User: How can a small helical binder cover a site where greasy and aromatic side chains lie among charged ones, without leaving polar groups unpartnered? The target is SsrA-binding protein from Psychrobacter arcticus.

Target: MSKKSKKPENQICANKKARHEYFIEETFEAGLSLQGWEVKAIRAGKMTITEAYIIFRNNEAFLFGAHIQPLLSSSTHVSPDSIRTRKLLLNRREIEKLFGAVNQKGYACVPLSCYWKNSLVKCQIGLALGKKQHDKRKTLKDRDWERDKQRGFKKDLD

Starting minibinder: MEELLRQIVAAGEAGDREELRRLFAELGKRVKDNSEAQIVNMVAQAIDSRPPDPEMDRLLLEEYKKVMREMRAARAAAEAENQ

Expert: It has to match both shape and polarity, which comparing swaps lets us examine. All structures and binding effects here are computed rather than measured, with a model scoring each interface.

User: What does G28I+D48S do?

Expert: It scores about level with the start, which stays in place. Neither binder position holds a lasting target contact before or after. The binder shifts, and its Gln38 loses contact with target Val102 at no evident net cost.

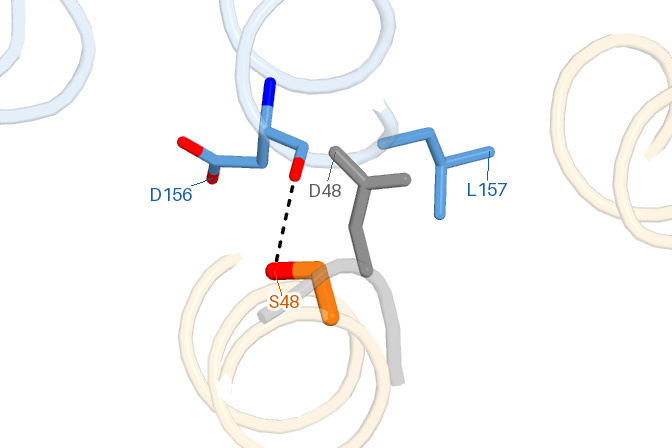
D48S near target Asp156 and Leu157, with the old binder overlaid on the new pose, the old side chain gray, the new one orange and target residues blue. Here and below, any dashes link polar atoms that lie close in one sampled model; the description keeps to bonds found in a majority of the models.

User: And V43T+K66N?

Expert: This candidate also ties and is set aside. Binder Val43 rests against target Phe64, whereas the similarly sized threonine hydrogen-bonds to target Tyr53. Asn66 gives up the lysine's salt bridge to target Asp81, and binder Glu63 leaves target Ile83. Gains and losses may cancel.

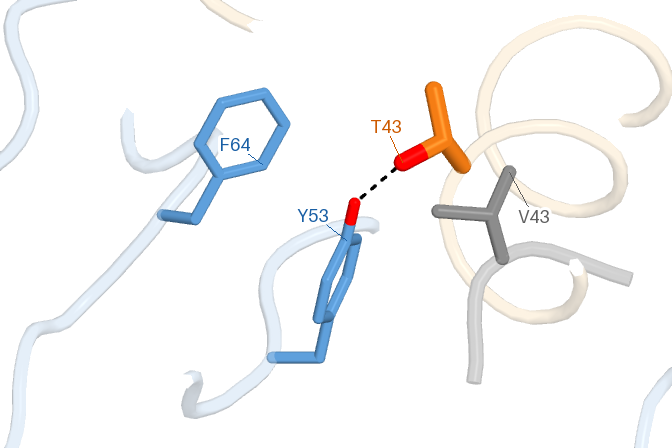
V43T with target Tyr53 and Phe64.

User: How does R21W fare?

Expert: It is inferior to the start by the score. Arg21, on the binder's second helix, has no consistent target partner, and the tryptophan variant cannot be placed reliably. The contacts do not explain why.

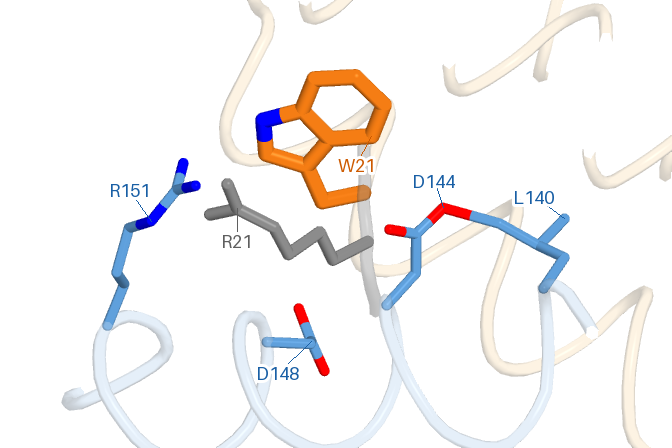
R21W with target Leu140, Asp144, Asp148 and Arg151.

User: What about R50Q?

Expert: By the score, this too is inferior, so the start remains. Arg50, in a binder loop, lies against target Glu51 and forms a salt bridge with it. Glutamine is shorter and neutral, so losing that charge pair is a plausible cause, though the variant's pose is uncertain.

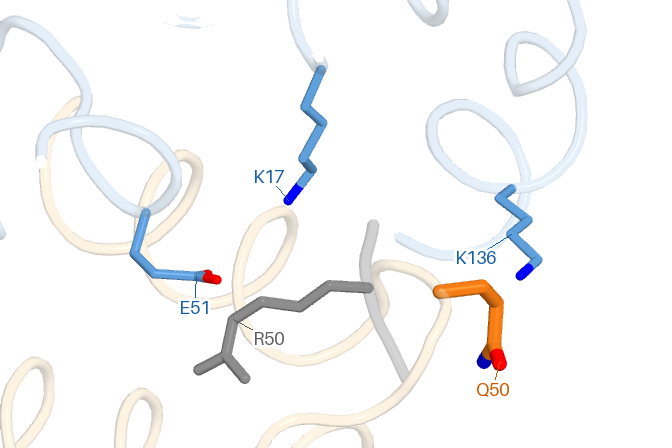
R50Q overlaid on the earlier pose, with target Lys17, Glu51 and Lys136.

User: What happens with L60Y?

Expert: It is far superior by the score and becomes the best design so far. Leu60, on the binder's fourth helix, nestles against target Phe64, Gly65 and Ile83. Tyrosine keeps those partners and also reaches target Glu51, hydrogen-bonding to its backbone. The ring probably preserves the greasy fit while the hydroxyl satisfies a polar group at its edge.

The pose also adjusts. Binder Ala46 meets target Glu51, binder Ser49 hydrogen-bonds to target Lys17, and binder Val67 meets target Ile55, while binder Gln38 leaves target Val102.

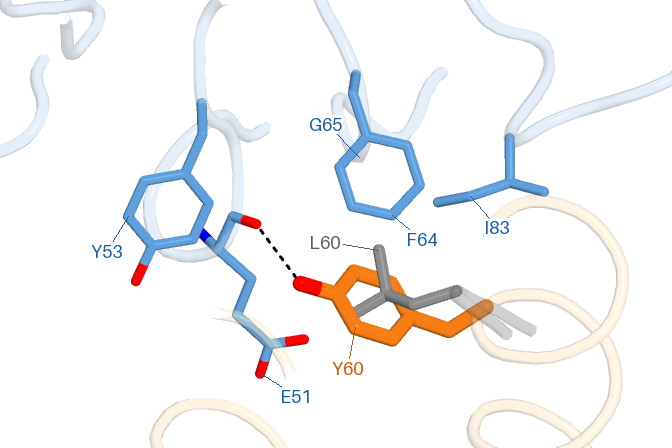
L60Y with target Glu51, Tyr53, Phe64, Gly65 and Ile83.

User: With Tyr60 in place, what does V43L do?

Expert: The candidate is far inferior by the score and is dropped. Valine, on the binder's third helix, touches target Phe64, but leucine yields no trustworthy pose. Since both are hydrophobic, the likely problem is leucine's extra length or different branching.

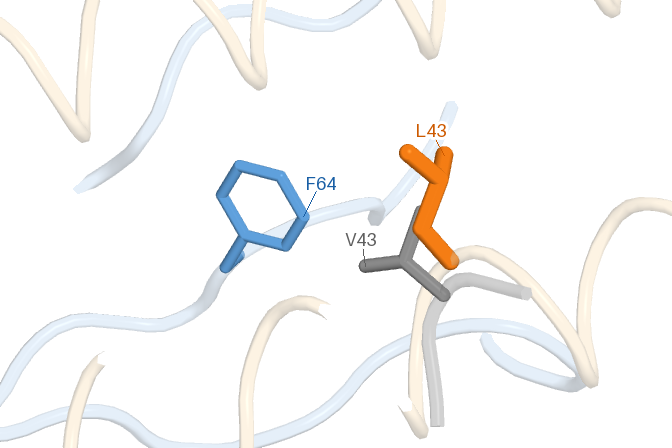
V43L with target Phe64.

User: And S35L+Q45H?

Expert: This pair is superior by the score, and both swaps carry forward. Binder Ser35 only grazes target Asn103, whereas leucine settles against Phe99 and Asn103 on a target helix. Binder Gln45 has no regular partner, but histidine touches and hydrogen-bonds to target Glu21. The added nonpolar burial, the polar contact or both could help, and the pose moves too.

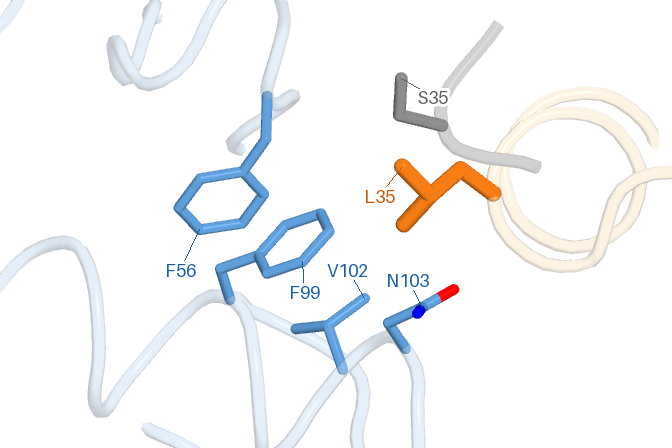
S35L with target Phe56, Phe99, Val102 and Asn103.

User: How about K29Q+V43M?

Expert: It is far inferior by the score to the best design so far. Binder position 29 has no lasting contact either way. Met43 still touches target Phe64, but the binder shifts, and its Glu70 and Met71 stop packing against target Arg57. Together with the leucine and threonine results, this suggests that position 43 has little spare room, although K29Q may contribute.

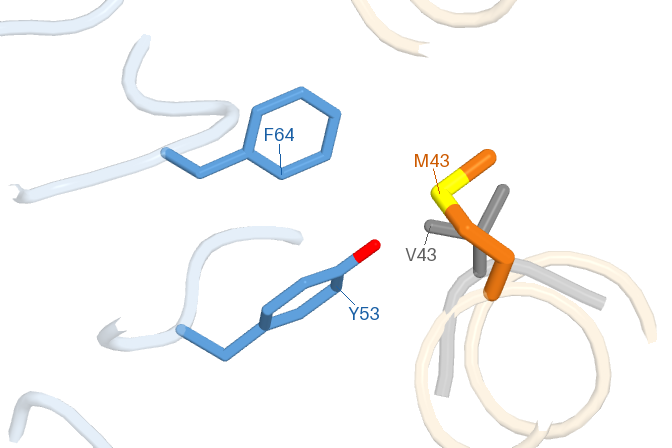
V43M with target Tyr53 and Phe64.

User: What comes of G28I+A46M?

Expert: The score ranks it inferior, so neither swap stays. Binder position 28 again finds no steady partner. Met46 touches target Glu51 as alanine does, while the pose shifts and binder Glu63 gains packing against target Thr85. Methionine may be too bulky here, but its effect is not isolated.

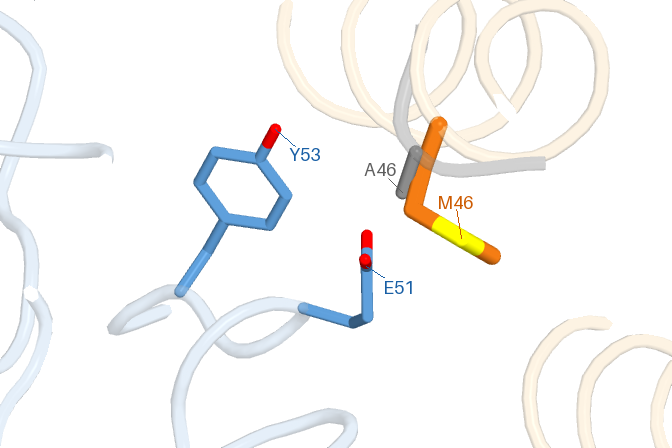
A46M with target Glu51 and Tyr53.

User: What about Y64F on the binder?

Expert: It is superior by the score and is kept. The binder's ring lies against the target's own Phe64 before and after, with a shift in pose. Removing the hydroxyl may spare the cost of burying a polar group, though the unchanged partner leaves that an inference.

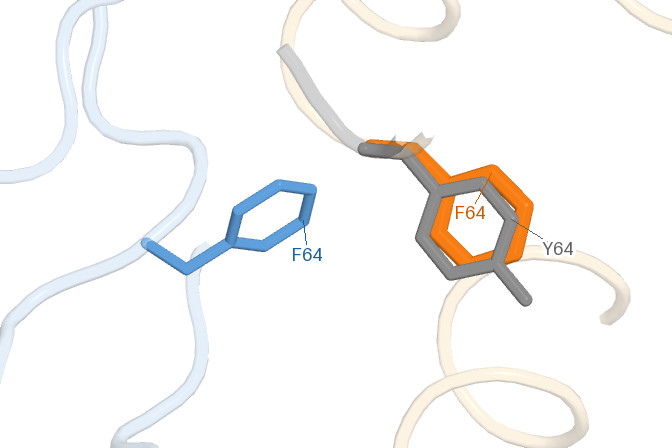
Binder swap Y64F with target Phe64.

User: How does Q38T compare?

Expert: The score is essentially unchanged, so Gln38 stays. In this design the glutamine hydrogen-bonds to the backbone of target Tyr107, and threonine trades that for packing against target Val102. Binder Asn34 also meets target Asn103, and binder Val67 meets target Thr85, without a net gain.

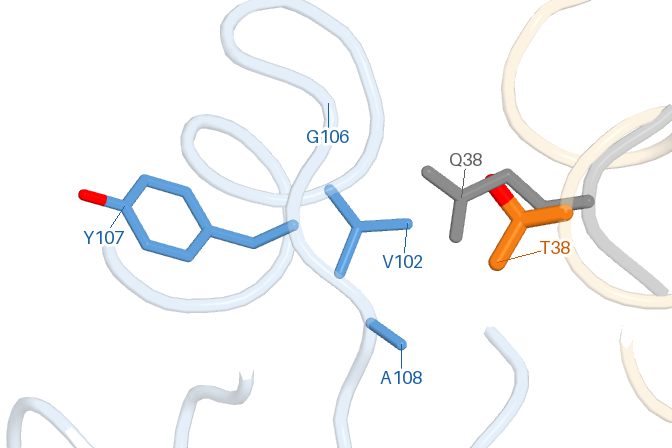
Q38T with target Val102, Gly106, Tyr107 and Ala108.

User: And I39F+M42D?

Expert: Together they are superior by the score, giving a new best design so far. Binder Ile39 touches target Ile55, while phenylalanine spans both Ile55 and Phe64 on the target's strands. Asp42 retains methionine's packing and backbone hydrogen bond with target Tyr53, and binder Val67 gains target Thr85. Broader aromatic coverage is a plausible reason, but neither swap is tested alone.

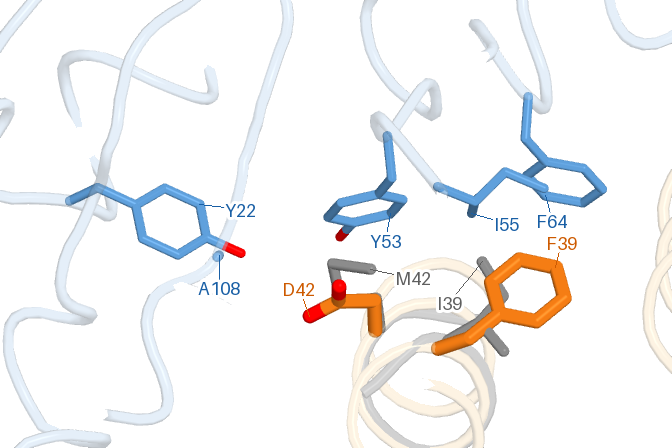
I39F+M42D with target Tyr22, Tyr53, Ile55, Phe64 and Ala108, the old binder overlaid on the new pose.

User: What does A46S give?

Expert: A tie, so alanine remains. Binder Ala46 fits against target Glu51 and Tyr53, whereas serine hydrogen-bonds to Glu51. Binder Ser49 gains a hydrogen bond to target Lys17, but binder Val67 loses target Ile55. Extra hydrogen bonds need not improve predicted binding, perhaps because they replace bonds to water.

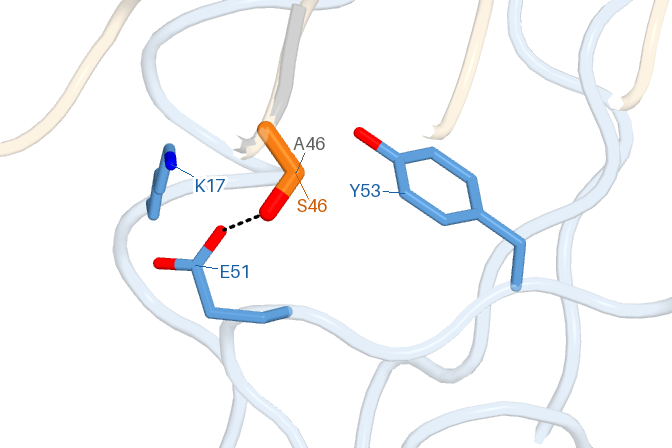
A46S with target Lys17, Glu51 and Tyr53.

User: What about A25Y?

Expert: It scores about the same and is not adopted. Neither side chain at this position on the binder's second helix engages the target steadily, which probably explains the indifference.

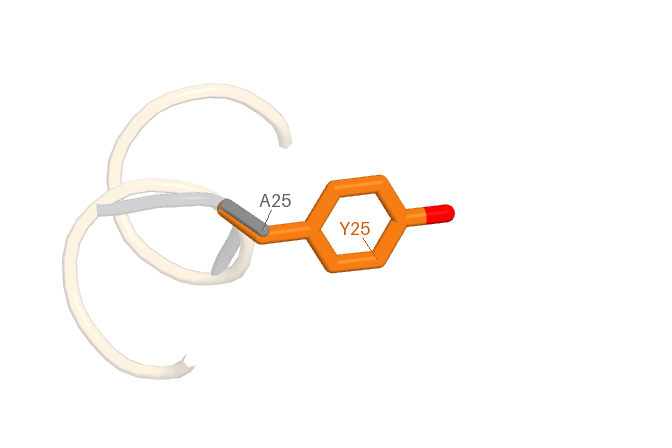
A25Y with the old binder overlaid on the new pose and no target residue near enough to draw.

User: And R50N+L59I?

Expert: By the score, this candidate is far inferior, and it is discarded. Binder Asn50 hydrogen-bonds to target Glu51 but loses arginine's packing and salt bridge. Binder Leu59 only brushes target Ser82 and Ile83, while isoleucine sits against Ile83 in a shifted pose. The swaps are not separated here, but R50Q also points toward the lost charge pair.

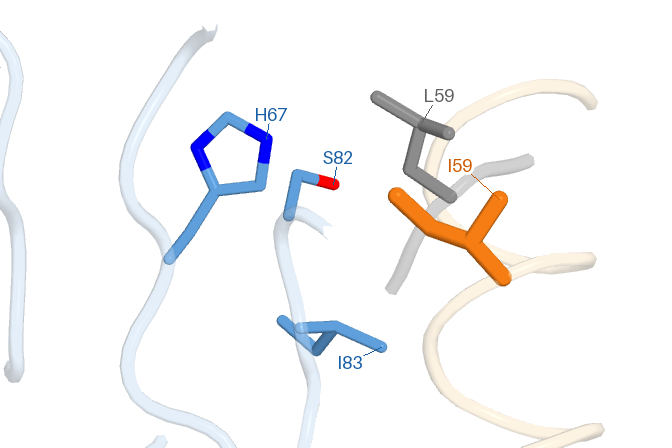
L59I with target His67, Ser82 and Ile83.

User: Which design ranks highest overall?

Expert: The one carrying S35L+I39F+M42D+Q45H+L60Y+Y64F. It is far superior to the start by the score, and its interface is predicted with confidence.

Final sequence: MEELLRQIVAAGEAGDREELRRLFAELGKRVKDNLEAQFVNDVAHAIDSRPPDPEMDRLYLEEFKKVMREMRAARAAAEAENQ

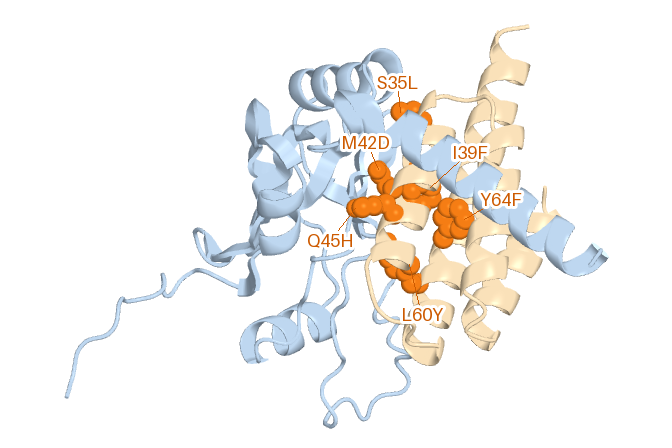
The whole final complex, with the target pale blue, the binder pale orange and side chains that differ from the start as orange spheres.

User: So what does this target want from a binder?

Expert: The predictions favor aromatic side chains around target Phe64. The clearest cases are binder Tyr60, which also bonds to the backbone of target Glu51, and binder Phe64. Binder Phe39 is favored jointly with Asp42, which lies against target Tyr53. Likewise, binder Leu35 against the target helix bearing Phe99 is favored jointly with His45, which bonds to target Glu21.

They also favor keeping binder Arg50 paired with target Glu51. Binder Glu63 hydrogen-bonds to target Thr85 and binder Glu70 pairs with target Arg57, though neither is tested by a swap. Binder positions 43 and 46 appear to need compact side chains, with valine and alanine retained and small polar replacements tolerated. The predictions argue against longer side chains at those two positions, neutral amides at 50 and tryptophan at 21.